Interviewer: The target is an N-acetylglutamate synthase-like GNAT family acetyltransferase from Marinomonas.

Target sequence: MNLTIRAAKIEELESIEALINRSTRELQRGVYEESEIEAALELISGLDTLIHSGQYFVAEIDRRIAGCGGVSLSLDEETSAEIRGFFVAPEYARKGVASSVFDYCEKYCSERGVKSLFLASTLSGESFYRKRGFTEIGRVQEPLSNGQFFQLVNMKKQL

Starting minibinder: MRPLERYKESAREIRPGITEEELEEFIEFLKEKFKKEGLKDHAPLNWEFIKKLLDEFFEEKRR

The predicted pose of the binder on its target:
């Protein structure tokens, strides 16, 4: 079974959004309340711009998208990049898909002169990023449309 | 090369007559556009997308 990483295509936007919704609903269960999960889906933004930029990637297995993730390189003088939009289809969880997309993104960034990476992780994703050399730099409570908050962990890694 | 410098180089290649003032204005246009789209600070590197963004910038400037 071969896994390949490639840039996402804009015509895949709807299937990627469906994957993200399914991933979040199934894999965040028990970590956040269901009402928080449903409201947090509204926080996902900028996906179409990342796809158009050629900076959003998919892991494809047997012609199916198994996972996704991307990078946003800074417009400022900083040599940093944000890792964002990382999701894995539930049926491919814990099978190295997220690691493969991350490794691709990290290489993509380092080849382009990026010196540090940063991200906002869900509580469930924190251990994944710690294993990859990220350290916590803070926590944020993202306000949700239903009046609740969605806790995220801000993390950073030097390359 | 840093992403900002790479981006400026691409913009100059696409629009050789772009002035430094126009280039600075274009960078600010992108920062505002991407902020509204939920991206904090984003340097798109795809040549065709940069060209589209430059076209949009100059079209809005003409208004």

Designer: All structures and binding outcomes here are computed predictions, not measurements.

Interviewer: What does the first trial, Y7F in the binder's first helix, do?

Designer: Computed binding goes up sharply. Both rings rest against target L75, so the contacts don't explain the gain, though shedding a polar hydroxyl may suit that greasy neighbor. This becomes the parent, the best design so far, on which substitutions are made.

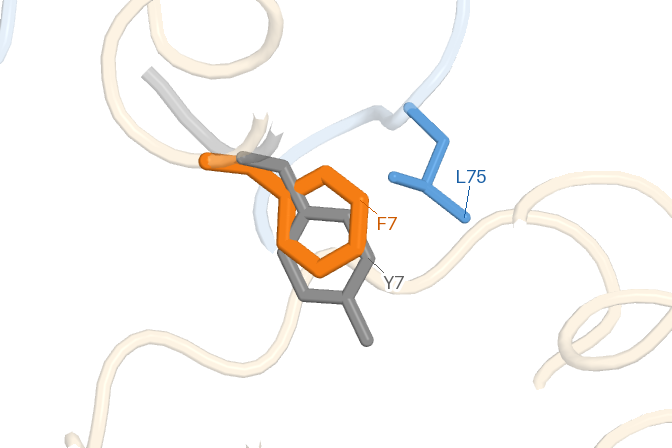
Y7F beside target L75, with the old side chain gray, the new one orange and target residues blue. The close-ups each come from a single predicted structure, whose polar contacts are dashed; the text follows the consensus of the predictions, so the two can differ.

Interviewer: How about G38T with A43L, in the loop after helix 2?

Designer: The pair is strongly disfavored by the calculation. In the parent, G38 hydrogen-bonds through its backbone to target R84, and A43 to target Q55 and L73. The variant cannot be placed reliably, so crowding by the larger side chains is only a guess.

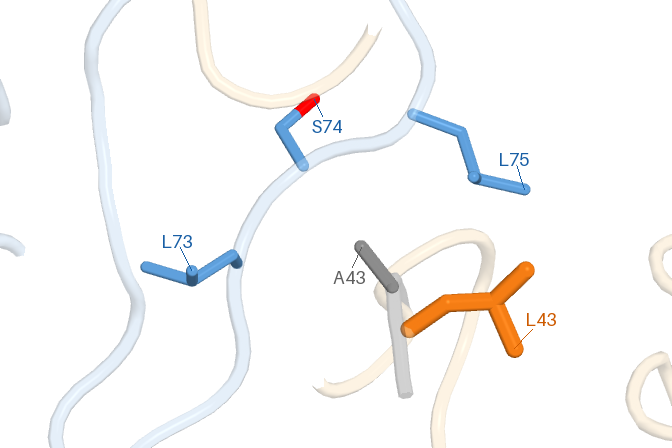
A43L with target L73, S74 and L75.

Interviewer: And P3E with L4M, in helix 1?

Designer: They are predicted to weaken binding greatly. Both keep their target partners, L73 and L75 respectively, and the glutamate also reaches target R112, while binder R2 leaves target T79. Losing proline's rigidity may matter, but neither substitution is isolated.

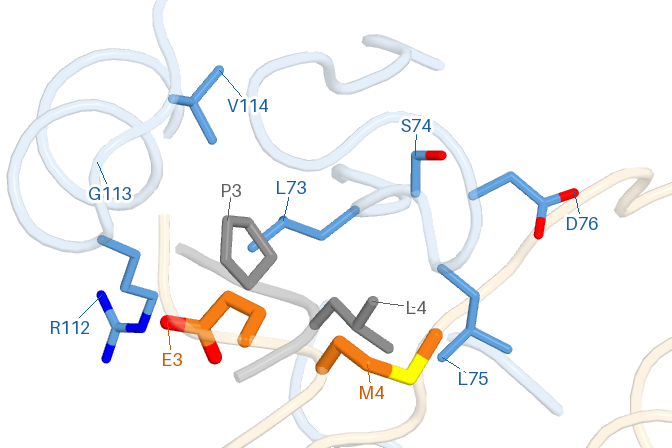
P3E and L4M with target L73, L75 and R112.

Interviewer: What about D41N in the loop, with F49W in helix 3?

Designer: That underperforms badly in silico. Asparagine removes a negative charge near target D76 but gives up the hydrogen bond to target S74. Tryptophan keeps target H52 and S53 while losing T49, and binder A43 loses its bond to target Q55.

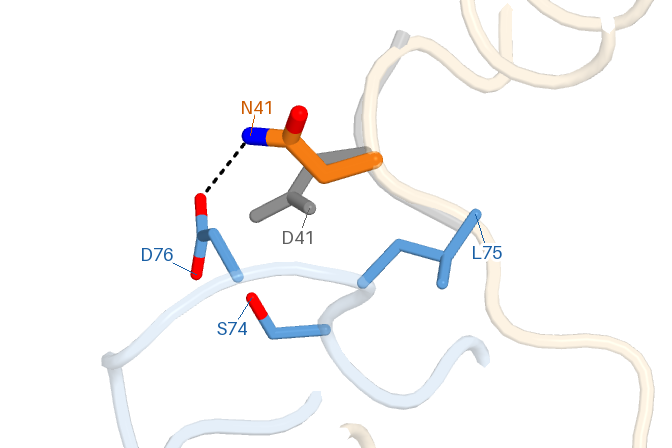
D41N with target S74, L75 and D76.

Interviewer: And D41W, with M1Q at the binder's tip?

Designer: Computed binding falls steeply. Position 1 has little contact either way. Tryptophan leans on target D76 but lacks aspartate's hydrogen bonds to S74, L75 and D76. Binder F7 and A43 also lose contacts, suggesting that the bulk disturbs the fit.

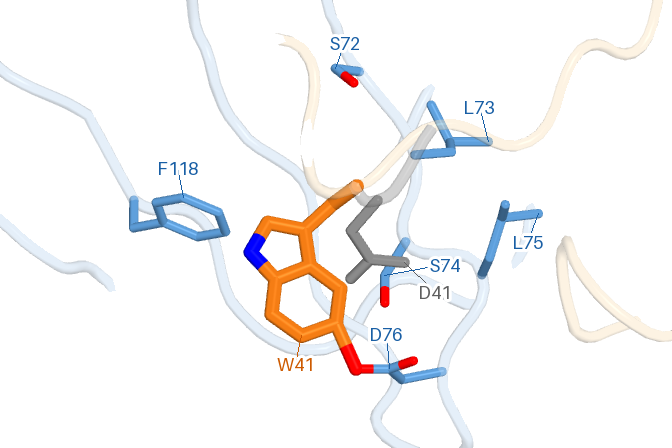
D41W with target S74, L75 and D76.

Interviewer: What happens with L30K in helix 2, plus F49Y?

Designer: The calculation heavily disfavors them. The parent's L30 grazes target L75, and its F49 lies against target T49, H52 and S53. Both substitutions add polarity, but with no dependable placement for the variant, the cause stays open.

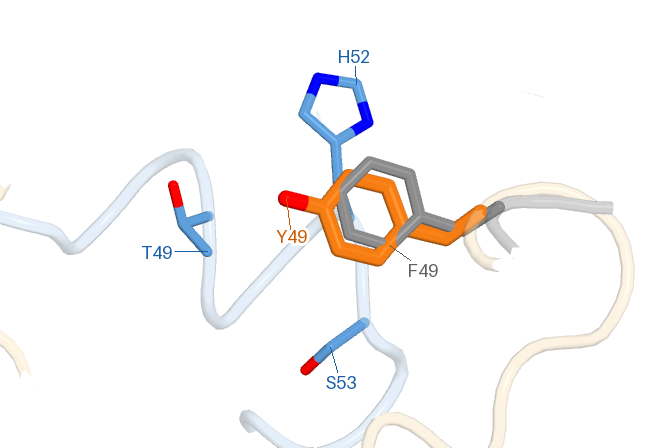
F49Y with target T49, H52 and S53.

Interviewer: How do E37Q, ending helix 2, and L39F in the loop fare?

Designer: They underperform by a wide margin in silico. Glutamine retains the hydrogen bond to target T49, and phenylalanine occupies leucine's site among target G46, T49, L50 and R84. However, binder F7 loses target L75 and binder D41 loses target S74, perhaps because the larger ring shifts the binder.

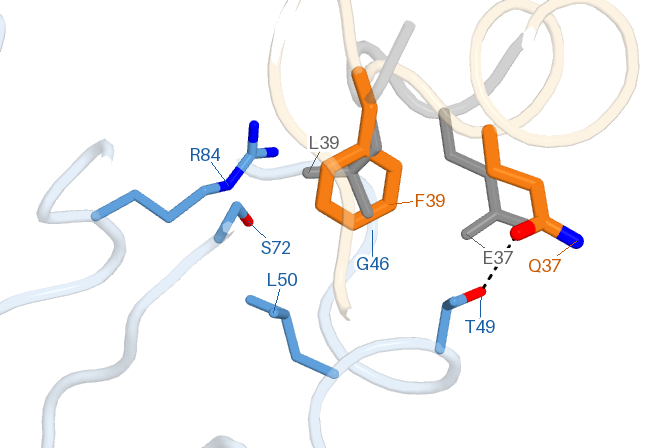
L39F and E37Q with target G46, T49, L50 and R84.

Interviewer: What does N46Y do alone, later in that loop?

Designer: It is predicted to weaken binding substantially. Tyrosine touches target S53 and G54, but the backbone hydrogen bond to S53 disappears, as does binder A43's bond to target Q55. The added surface apparently cannot compensate.

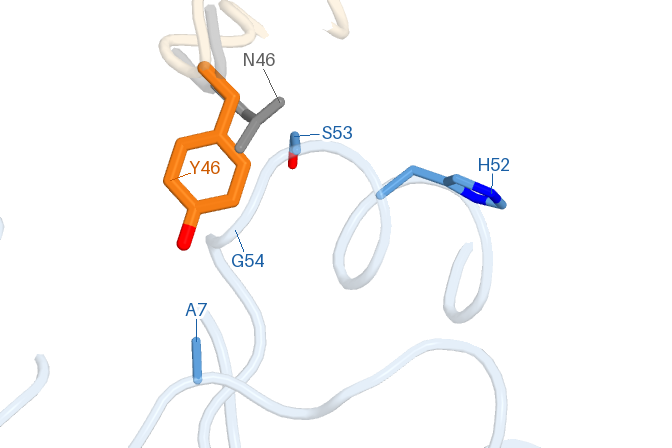
N46Y with target H52, S53 and G54.

Interviewer: And R2S near the binder's start, with K40E in the loop?

Designer: This outperforms the parent in silico, and both are carried forward. Arginine's contact with target T79 gives way to serine's light touch on T79 and R112. Position 40, previously without a steady partner, now brushes target L75. Binder E37 gains contact with target G46 and a backbone hydrogen bond to R84, so the benefit may be indirect.

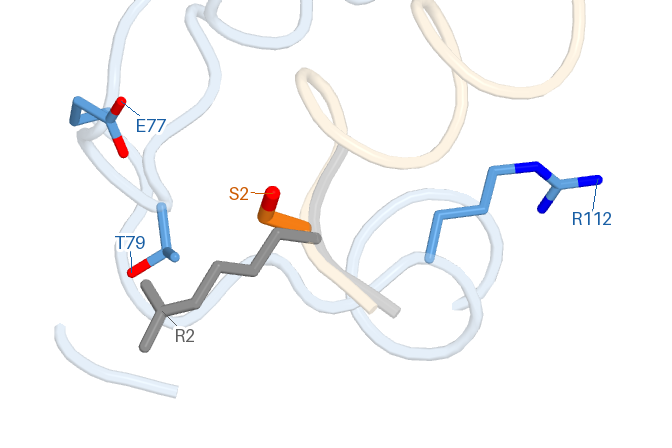
R2S with target E77, T79 and R112.

Interviewer: What about R6H in helix 1, with L30I?

Designer: Computed binding is about level, so the parent stays. Histidine loosens arginine's contact with target R112, while binder I30 and K31 settle against target L75. The changes might offset each other, or both be minor.

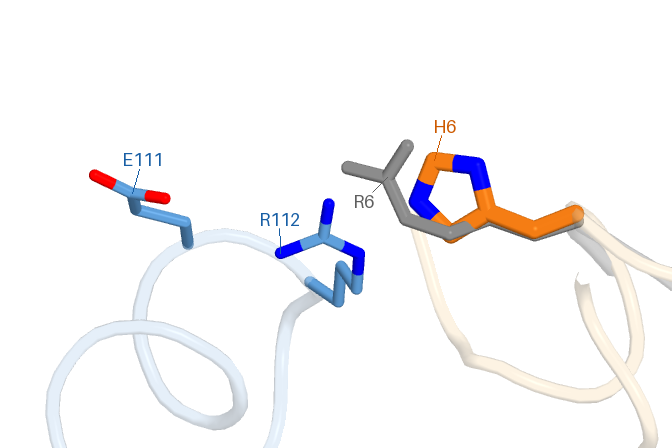
R6H with target E111 and R112.

Interviewer: How does N46M fare?

Designer: It is strongly disfavored by the calculation. Like tyrosine, methionine meets target S53 and G54 but forfeits the backbone bond to S53. Asparagine may support a loop shape that permits this bond.

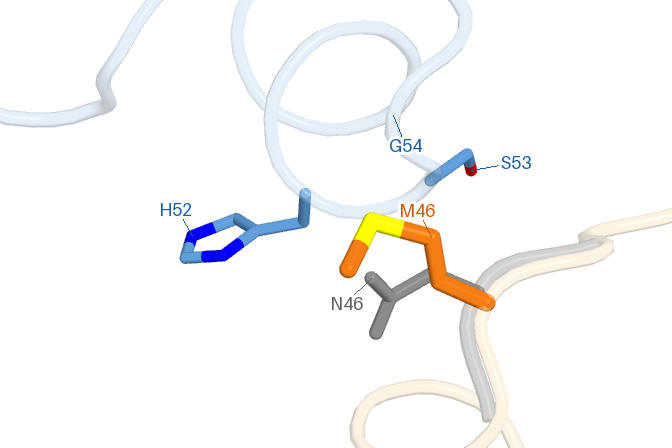
N46M with target H52, S53 and G54.

Interviewer: And D41G with L45F, both in the loop?

Designer: They are predicted to strengthen binding, and both join the parent. Glycine preserves the backbone bond to target L75 while removing the like charge beside D76. Position 45 keeps its backbone bond to target Q55, but trades side contacts with Q55 and Y108 for hydrophobic L73. Binder P3, R6 and L30 gain contacts too. Either substitution could be responsible.

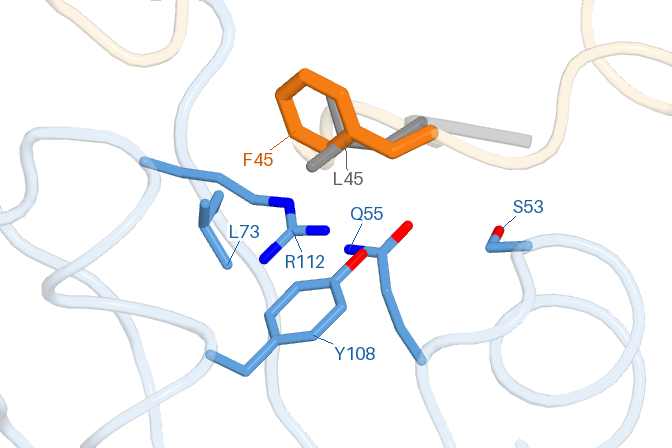
L45F with target Q55, L73 and Y108.

Interviewer: What does reversing a charge with R6E do?

Designer: Computed binding is essentially unchanged, and arginine stays. Glutamate forms a salt bridge with target R112, replacing hydrogen bonds to the backbone of E111 and R112, while binder P3 loses target G113. It looks like an even exchange.

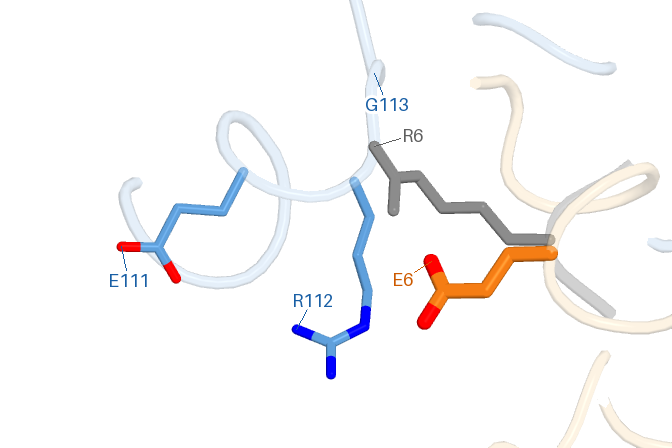
R6E with target E111, R112 and G113.

Interviewer: How about L4A with G41M?

Designer: Computed binding drops a long way. Leucine spans target L75, D76 and E77, whereas alanine hardly reaches L75. Methionine keeps glycine's backbone bond, but binder I27 and K31 come off target L75. Poorer coverage of that leucine is a plausible cause.

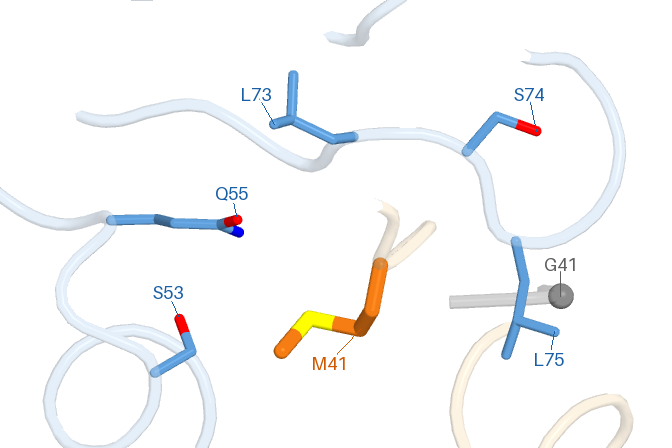
G41M with target L73, S74 and L75, with the old binder overlaid on the new pose.

Interviewer: And the loop substitutions H42K and N46S?

Designer: They markedly underperform in silico. Lysine gains a salt bridge to target E82 and contact with F118, but loses histidine's hydrogen bonds to S53 and S72. Serine loses the backbone bond to target S53, like the other replacements for binder N46. The salt bridge seemingly cannot repay these losses.

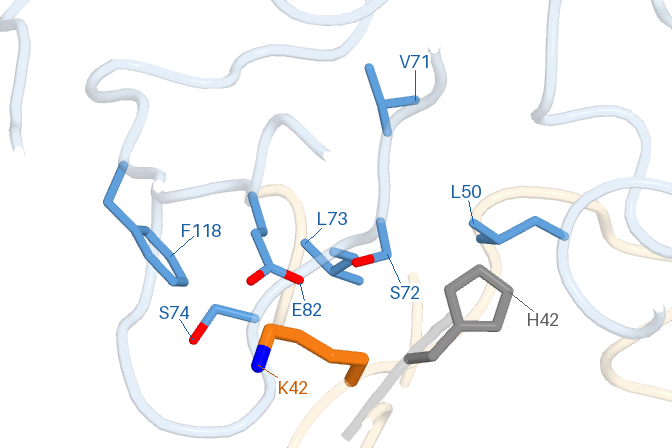
H42K with target S72, E82 and F118.

Interviewer: What comes of R6M with G38E?

Designer: The pair is predicted to weaken binding severely. Methionine stays against target R112 without arginine's hydrogen bonds, and glutamate keeps the backbone bond to target R84. Since position 6 tolerates some change, I suspect the loss of glycine's backbone freedom, though the contacts don't show it.

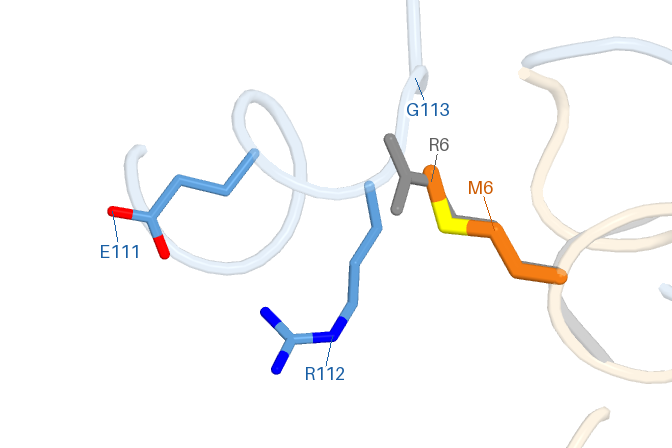
R6M with target E111, R112 and G113.

Interviewer: And R6V with F45H?

Designer: Computed binding goes down sharply. Valine loses arginine's hold on target E111 and R112. Histidine keeps phenylalanine's contacts but puts a more polar ring against target L73. Binder P3 and P44 also lose contacts, so the blame cannot be assigned.

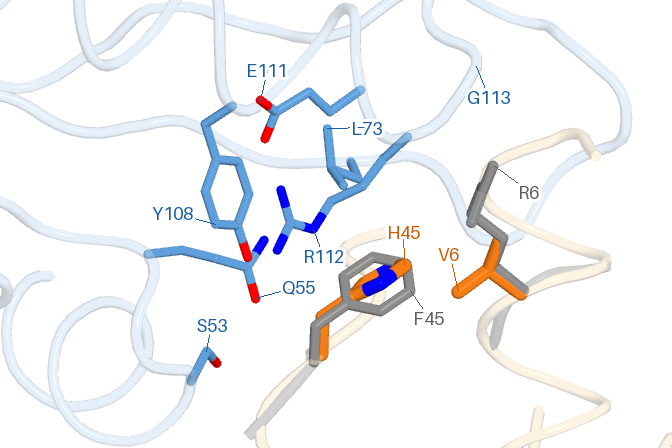
F45H and R6V with target Q55, L73, E111 and R112.

Interviewer: What about L4H with L39Y?

Designer: The calculation strongly disfavors this trial. Histidine hydrogen-bonds to the backbone of target L75 and D76 but no longer nestles against L75. Tyrosine bonds to target G46 and touches S72 and R84, abandoning T49 and L50. New polar contacts seem a poor exchange for the leucines' fit.

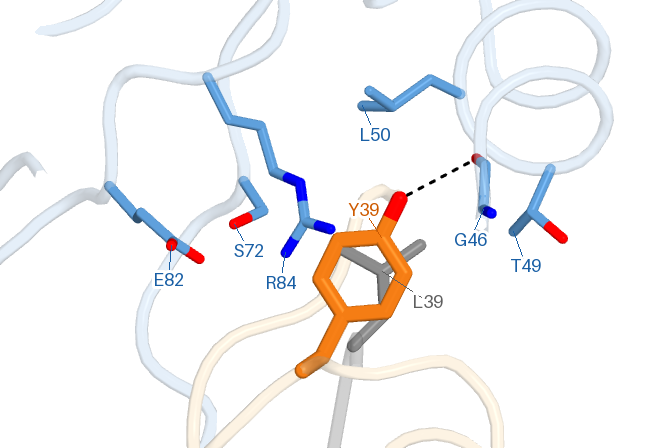
L39Y with target G46, T49, L50, S72 and R84.

Interviewer: And P3I with F45Y?

Designer: That falls far below the parent in silico. Isoleucine keeps target L73 but loses G113. Tyrosine keeps target L73 and adds contact with Q55 and R112, yet binder L4 loses target D76 and E77, and binder R6 its bond to target E111. Either substitution might displace helix 1.

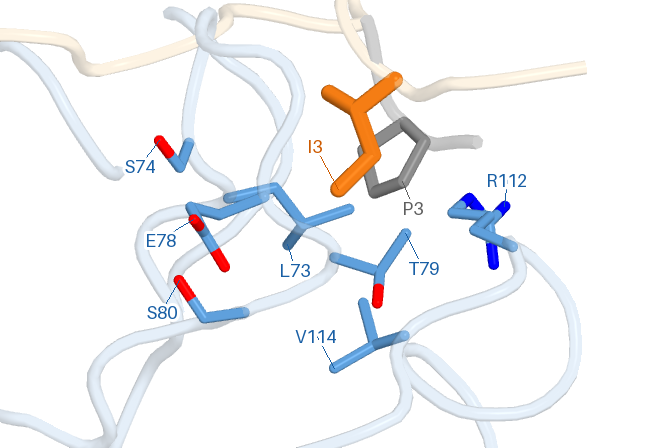
P3I with target L73, R112 and V114.

Interviewer: Which design comes out best overall?

Designer: The one carrying R2S, Y7F, K40E, D41G and L45F. It far outperforms the start in silico, with a confidently predicted interface.

Final sequence: MSPLERFKESAREIRPGITEEELEEFIEFLKEKFKKEGLEGHAPFNWEFIKKLLDEFFEEKRR

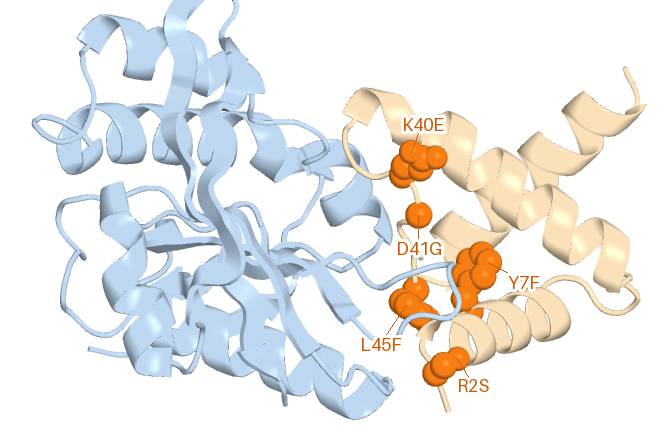
The final complex, with the target pale blue, the binder pale orange and side chains that differ from the start as orange spheres.

Interviewer: What does this target want from a binder?

Designer: The predictions favor nonpolar cover for two target leucines. Binder L4, F7, I27, L30, K31 and A43 surround target L75, while binder P3 and F45 meet target L73. Phenylalanine over tyrosine at position 7 is the only gain isolated by a single substitution. Nearby, binder L39 fits against target T49 and L50, and binder F49 against target H52 and S53.

They also favor a hydrogen-bonded binder loop, using the backbones of G38, G41, A43, F45 and N46 and the side chain of H42. The clearest case is for keeping asparagine at 46, whereas position 6 accepts arginine or glutamate. Bulk at 38, 41 or 43, aromatic rings at 39, polar rings at 45, and replacements for P3, L4, H42 or F49 all appear in disfavored designs. Those are worth avoiding, with the caution that each comes from paired substitutions.